Student: A single lysine stands out among the mostly hydrophobic residues of this site on a Trm112 family protein from Nitrosarchaeum sp. What does a nanobody need to fit there?

The target is: MNKTLIDILACPIDKNHPLELYEIKEKNNVVSEGVLFCPKCSRFYPIIEEIPIMLPDELRNKEQEIEFLTNNKRNLPEKIITMANPWHL

The starting nanobody is: EVQLVESGGGLVQPGGSLRLSCAASGFYDIFALESWVRQAPGKGLEWVSYILIIIGFTNYADSVKGRFTISRDNSKNTLYLQMNSLRAEDTASYYCARISFVVGGEEVWGQGTLVTVSS

Co-folded model of the target and the binder:
């Protein structure tokens, strides 16, 4: 994800802007793995292979996203790992 | 502002095929989800298929997997649903919807197109 996209992205659920960006991996000033977080509804959206996965709750894969949080819990703040919507560790 | 117009619904026999179209006007960004949602008579809404426009990633409800194909023609700003091997339980109003991830973007729905699968 190009970091300048944070200036135009909003939460798909509540339209809140700006979203918070949490980088896990970066390559050439592009976020390859990370999280977009909505501070209004506390939803997280994983960034995987440079793509923000901004799905409504009913289209999300819980098992895959729980695994994502598990694999990255040391790189993400407590408000995402243990308290985010739609699910957390 | 984006407007969505569905077309291609109609009466078809079981085992038949239809192709639904959803034409969008005013499209200016690719940071969006486009989807097909259906409502059978007297039932709630059911997500059928979606596409993440920027990467072309697609997914399907289990009930239609292998029979329905979502696609998009970016030059025509048009979303498609190819429906094959149609069954009576596929009878519904089919809606296209667009959820924008961009500031100021909104959730937009079309008017729906009726698909009736009956002999």
């Amino acid at each position: 994800m190009n970091k300048t996209l944070i200036d135009i992205l909003a939460c798909p659920i509540d339209k809140n802007h700006p979203l918070e960006l949490y980088e896990i991996k970066e390559k050439n000033n592009v976020v390859s793995e990370g999280v977009l977080f909505c501070p209004k509804c506390s939803r997280f959206y994983p960034i995987i292979e440079e793509i923000p996965i901004m799905l409504p709750d009913e289209l999300r894969n819980k098992e895959q996203e729980i695994e994502f949080l598990t694999n990255n819990k040391r790189n993400l703040p407590e408000k995402i790992i243990t308290m985010a919507n739609p699910w957390h560790l | 502002e984006v407007q969505l117009v569905e077309s291609g619904g109609g009466l078809v026999q079981p085992g038949g095929s239809l192709r639904l179209s959803c034409a969008a006007s005013g499209f200016y960004d690719i940071f969006a989800l486009e989807s097909w949602v259906r409502q059978a008579p007297g039932k709630g809404l059911e997500w059928v298929s979606y596409i993440l426009i920027i990467i072309g990633f697609t997914n399907y409800a289990d009930s239609v997997k292998g029979r329905f194909t979502i696609s998009r023609d970016n030059s025509k700003n048009t979303l498609y649903l190819q429906m094959n091997s149609l069954r009576a339980e596929d009878t519904a109003s089919y809606y296209c919807a667009r959820i924008s991830f961009v500031v100021g973007g909104e959730e937009v729905w079309g008017q729906g197109t009726l698909v009736t699968v009956s002999s």

Tutor: We can compare replacements step by step, each against the baseline, meaning the best design so far. All structures and effects on binding are computed, and none has been tested experimentally.

Student: What does E107D do in the binder's CDR3?

Tutor: It is expected to give a stronger binder, and it becomes the baseline. The starting design has no reliably modelled position on the target, whereas here D107 forms a salt bridge with that lysine, target K15. Both side chains are negative, so the shorter reach of aspartate may place the charge better.

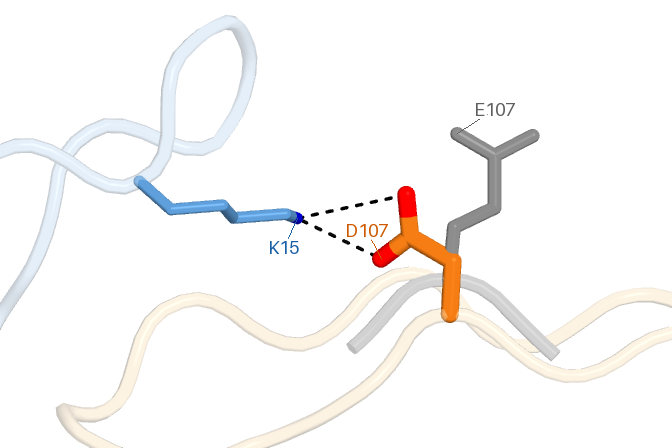
E107D beside target K15, with the old side chain gray, the new one orange and the target blue. Throughout, dashed lines are the polar contacts of just the one model drawn; a bond that most other predictions lack is treated as absent in the text.

Student: How does I30K+I55G fare?

Tutor: This variant is expected to be a much stronger binder, so both replacements carry forward. Position 30 in CDR1 has no consistent target contact before or after. In CDR2, I55 rests against target I51, which G55 only grazes. Binder L52 gains contact with target I53, while binder L33 loses target L59. Removing bulk may let CDR2 settle better, but neither replacement can be credited alone.

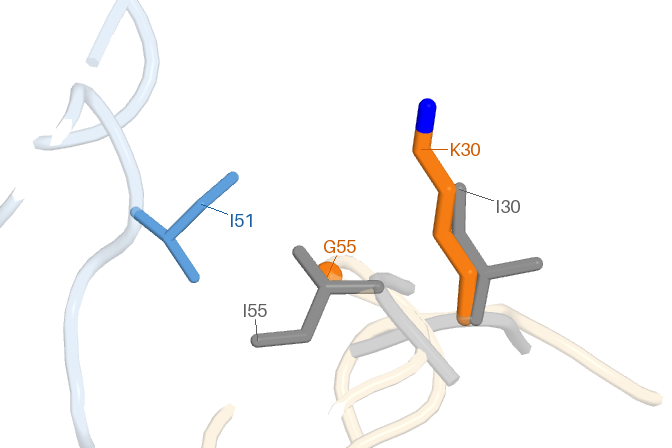
I30K+I55G, shown with target I51.

Student: And V103I, in CDR3?

Tutor: Predicted binding is about the same, so the baseline keeps valine. Either residue makes a backbone-to-backbone hydrogen bond with target I8 and lies against target I8 and H17. The extra carbon seems to be tolerated without adding anything useful.

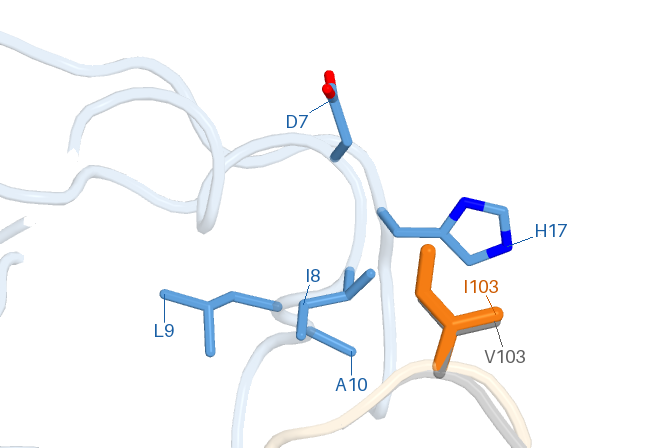
V103I near target I8, L9 and H17.

Student: What about L52I+S100I?

Tutor: A weaker binder is expected, and neither is kept. In CDR2, I52 retains target I53 and adds L55. In CDR3, position 100 still hydrogen-bonds to target K15 through its backbone, which needs no serine hydroxyl. Binder L33 trades target P56 for L59. These contacts do not clearly explain the decline or show which replacement causes it.

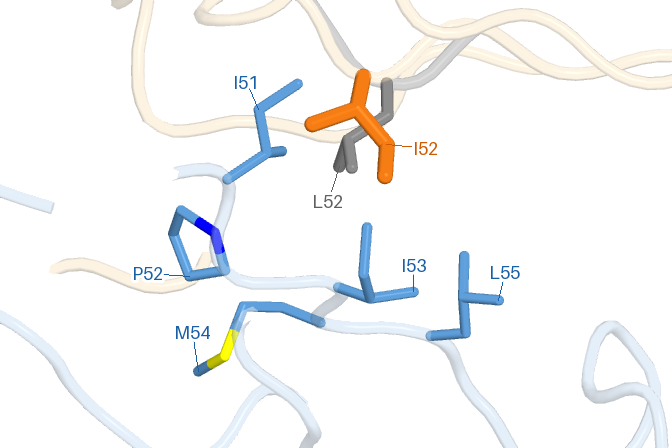
L52I beside target I53, M54 and L55.

Student: What happens with V103P?

Tutor: The proline variant is expected to be a weaker binder, so valine stays. P103 touches target A10 and H17, but the backbone bond to target I8 is gone. Proline has no amide hydrogen and restricts the backbone, which plausibly disrupts a pairing that valine and isoleucine both allow. Binder F31 gains target L9, but binder L33, F101 and V102 lose target P56, L9 and I8, respectively.

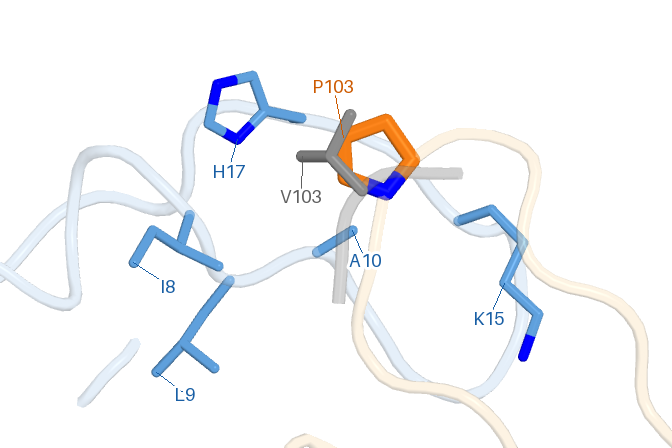
V103P with target I8, A10 and H17.

Student: How does L33F+V102L compare?

Tutor: It is expected to be a weaker binder and is set aside. In CDR1, F33 extends from target P56 to L55 and L59, while position 102 in CDR3 stays against target I8. Binder F31 and V103 both gain target L9, but binder I99 loses target P56. The larger side chains may displace their neighbours, although their separate effects are unknown.

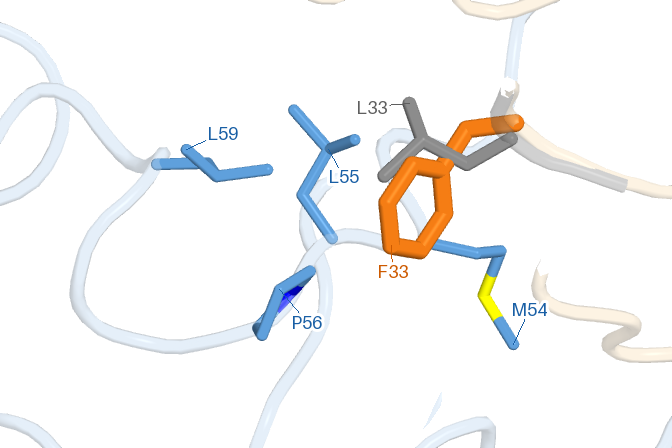
L33F beside target L55, P56 and L59.

Student: What does F101W do in CDR3?

Tutor: The result is expected to be a stronger binder and becomes the baseline. F101 sits against target L9, P12 and M54, with a backbone-to-backbone hydrogen bond to A10. W101 preserves that bond, lies against target P52 and M54, and adds a hydrogen bond to the M54 backbone. Tryptophan offers a broad hydrophobic face and a ring NH, which probably suits a greasy patch with an accessible backbone carbonyl.

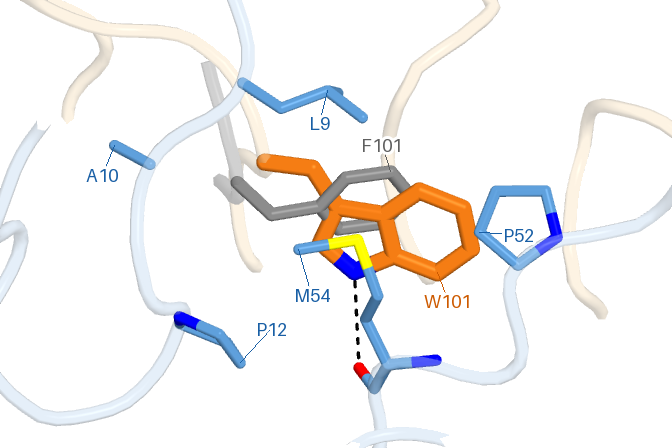
F101W among target L9, A10, P12, P52 and M54.

Student: And G55W in CDR2?

Tutor: Here the expectation is a weaker binder, so glycine remains. Where G55 only brushes target I51, tryptophan contacts L5, I51 and P52. However, binder L33 loses target P56 and binder L52 loses target I53. That L52 contact is also missing with the earlier isoleucine at 55, suggesting that bulk here interferes with packing nearby.

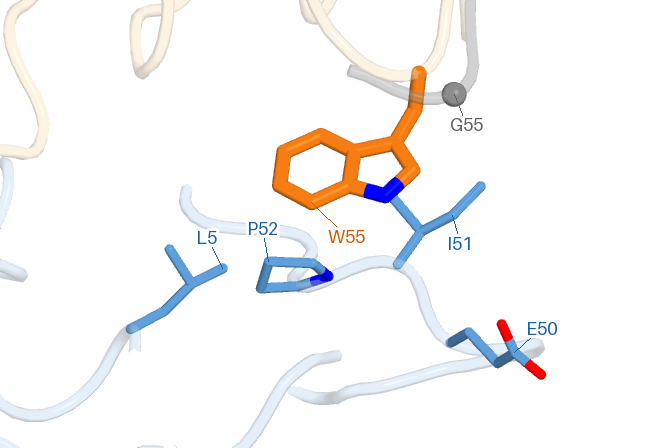
G55W near target L5, I51 and P52.

Student: What comes of W101I?

Tutor: It is expected to be a much weaker binder, and tryptophan stays. I101 keeps the backbone bond with target A10 and touches L9 and M54, but gives up P52 and the hydrogen bond to M54. Binder I99 also loses target P56. Hydrophobicity alone appears insufficient, since this smaller, branched side chain supplies neither the flat ring nor its donor.

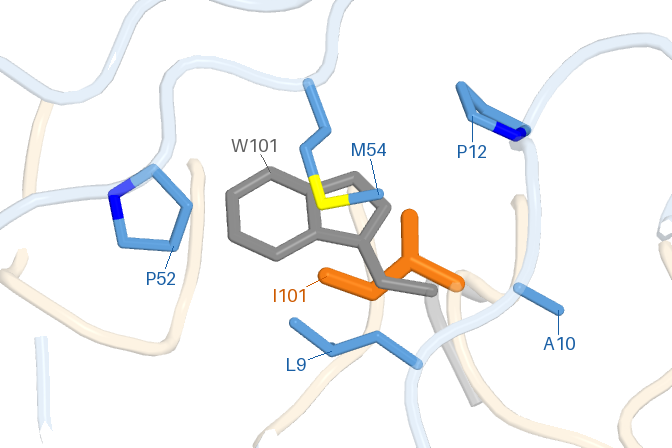
W101I with target L9, A10, P52 and M54.

Student: How about Y50L+I54Y, both in CDR2?

Tutor: That pair is expected to make a much weaker binder and is dropped. L50 reaches target L55 and L59 just as tyrosine does, while position 54 shifts from target I51 to P52. Leucine may cover its patch less fully, or the new tyrosine may fit poorly. This step cannot separate those possibilities.

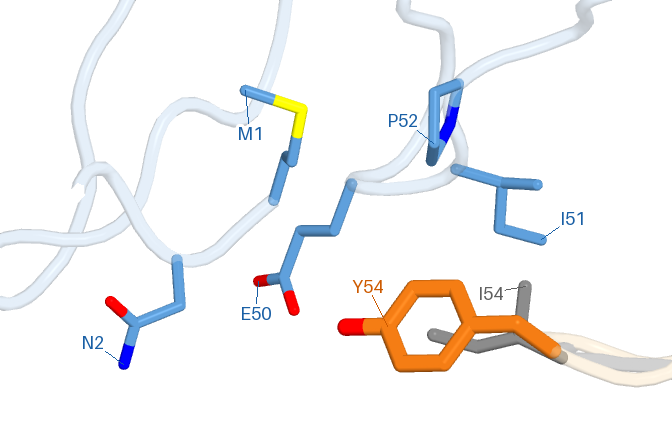
I54Y beside target E50, I51 and P52.

Student: What is the outcome of F31S+W101L?

Tutor: A weaker binder is expected, leaving the baseline unchanged. F31 in CDR1 nestles against target L5 and I8, whereas the small, polar serine only skims L5, I8 and L9. L101 keeps the backbone bond to target A10 and contacts P12 and M54, but lacks P52 and the M54 hydrogen bond. Binder L33 gains target L55, and binder I99 loses target P56. Losing either aromatic ring could contribute.

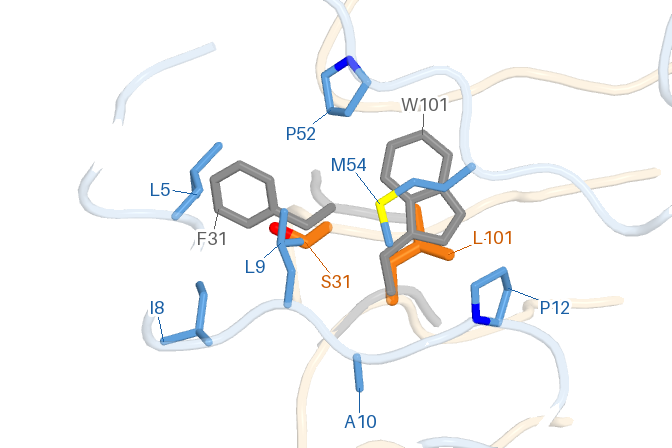
F31S+W101L with target L5, I8, P12, P52 and M54.

Student: What does D107E do on this baseline?

Tutor: With glutamate, the design is expected to be a much weaker binder, so aspartate is retained. The salt bridge to target K15 disappears, leaving E107 without a lasting target contact, and the backbone of binder S100 loses its bond to K15 too. As in the first step, geometry seems to matter beyond charge. Aspartate may hold the lysine where S100 can also reach it.

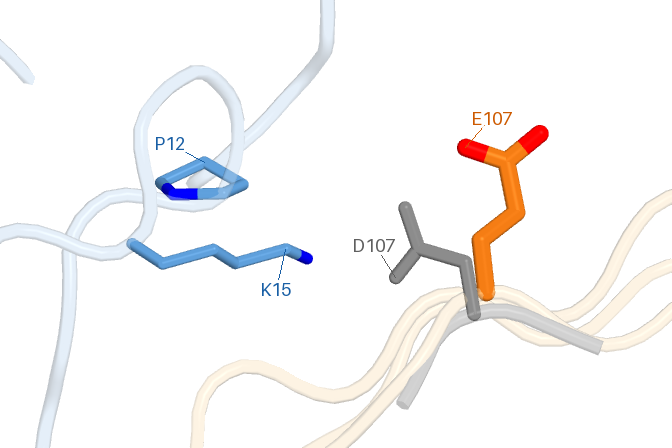
D107E near target P12 and K15.

Student: And V103I, now that W101 is present?

Tutor: Expected binding is again essentially unchanged, and valine stays. The backbone bond to target I8 persists, as do the contacts with I8 and H17. The two side chains look interchangeable with either aromatic residue at binder position 101.

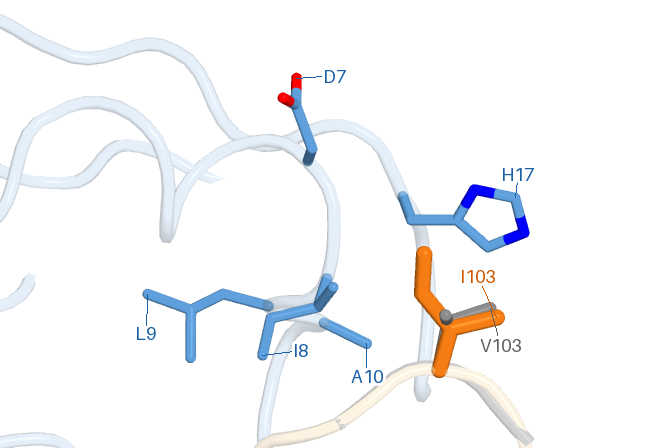
V103I alongside target I8, A10 and H17.

Student: What follows from W101E+V103T?

Tutor: This is expected to be a much weaker binder and is not kept. Its placement on the target is too uncertain to describe new contacts. In the baseline, W101 lies against target P52 and M54, and V103 against target I8 and H17. Burying a charge and a hydroxyl in those largely nonpolar surroundings is probably costly, but the share of each is unknown.

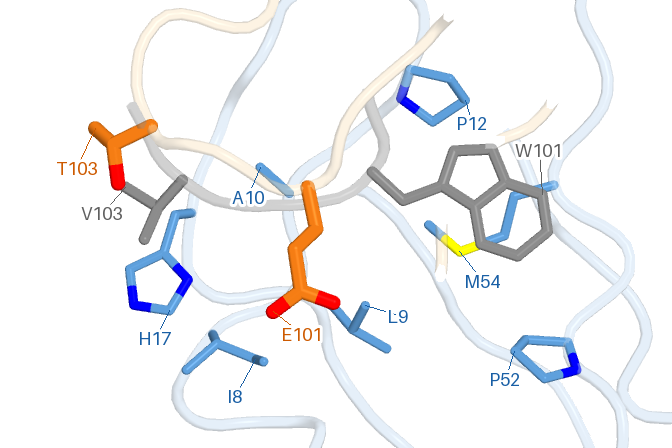
W101E+V103T laid onto the baseline's pose, with target I8, H17, P52 and M54.

Student: How does L52Y fare in CDR2?

Tutor: The prediction is a much weaker binder, so leucine remains. L52 contacts just target I53, while tyrosine spreads over I51, I53, M54 and L55 and hydrogen-bonds to the backbone of P52 and M54. Binder L33 gains target L55, and binder W101 gains target L9 but loses its own bond to M54. Tyrosine may compete with tryptophan for that stretch of backbone, spoiling a better arrangement.

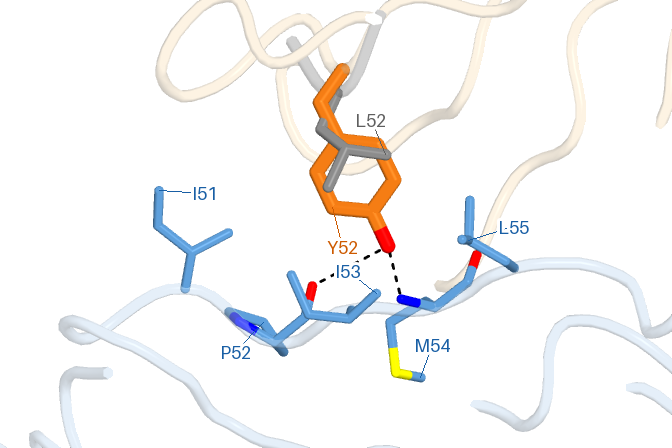
L52Y along target I51, P52, I53, M54 and L55.

Student: What about W101L alone?

Tutor: It is expected to be a weaker binder, and the baseline holds. Leucine preserves the backbone bond with target A10 and touches P12 and M54, without tryptophan's P52 contact or M54 hydrogen bond. W101L is thus enough to cause a decline, which leaves the effect of F31S in the earlier pair unresolved. Leucine costs less than isoleucine here, perhaps because it branches farther from the backbone.

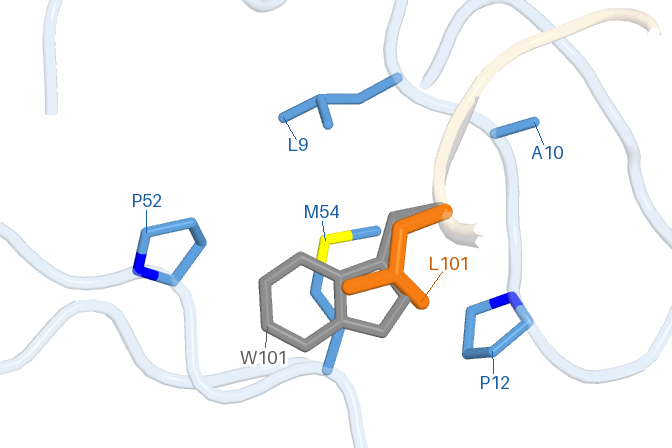
W101L among target A10, P12, P52 and M54.

Student: Which design ranks best overall?

Tutor: The one carrying I30K+I55G+F101W+E107D. It is expected to be a much stronger binder than the start, and its interface is modelled with confidence.

Its sequence is: EVQLVESGGGLVQPGGSLRLSCAASGFYDKFALESWVRQAPGKGLEWVSYILIIGGFTNYADSVKGRFTISRDNSKNTLYLQMNSLRAEDTASYYCARISWVVGGEDVWGQGTLVTVSS

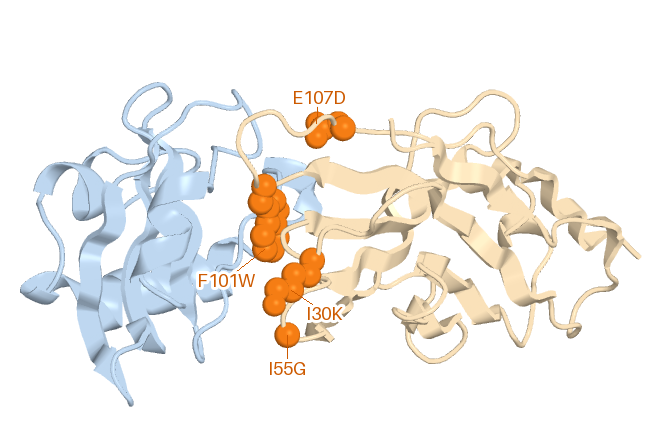
The whole final complex, with the target pale blue, the binder pale orange and the side chains of I30K+I55G+F101W+E107D as orange spheres.

Student: So what does this target want from a binder?

Tutor: The predictions favor a CDR3 that pairs with the target's backbone, through binder 101 to target A10 and binder 103 to target I8. Tryptophan does best at 101, apparently by combining hydrophobic cover with a hydrogen bond to target M54, and valine or isoleucine serves at 103. Aspartate at 107 engages target K15, as does the backbone of binder S100.

Around that core, the favored design matches nonpolar surface with nonpolar side chains. Binder F31 covers target L5 and I8, binder L33 meets target P56 and L59, and binder I99 meets target P12 and P56. In CDR2, Y50 lies against target L55 and L59, L52 against target I53, and I54 against target I51. The binder's framework W47 contacts target E58 and L59 and hydrogen-bonds to E58. Most of these positions are never varied alone, so their exact preferences are less certain.

The predictions disfavor glutamate at binder 107, proline at 103, leucine or isoleucine at 101, tyrosine at 52, and bulk at 55, where glycine seems to leave useful room. A larger side chain appears worthwhile here only when its neighbours can keep their own interactions.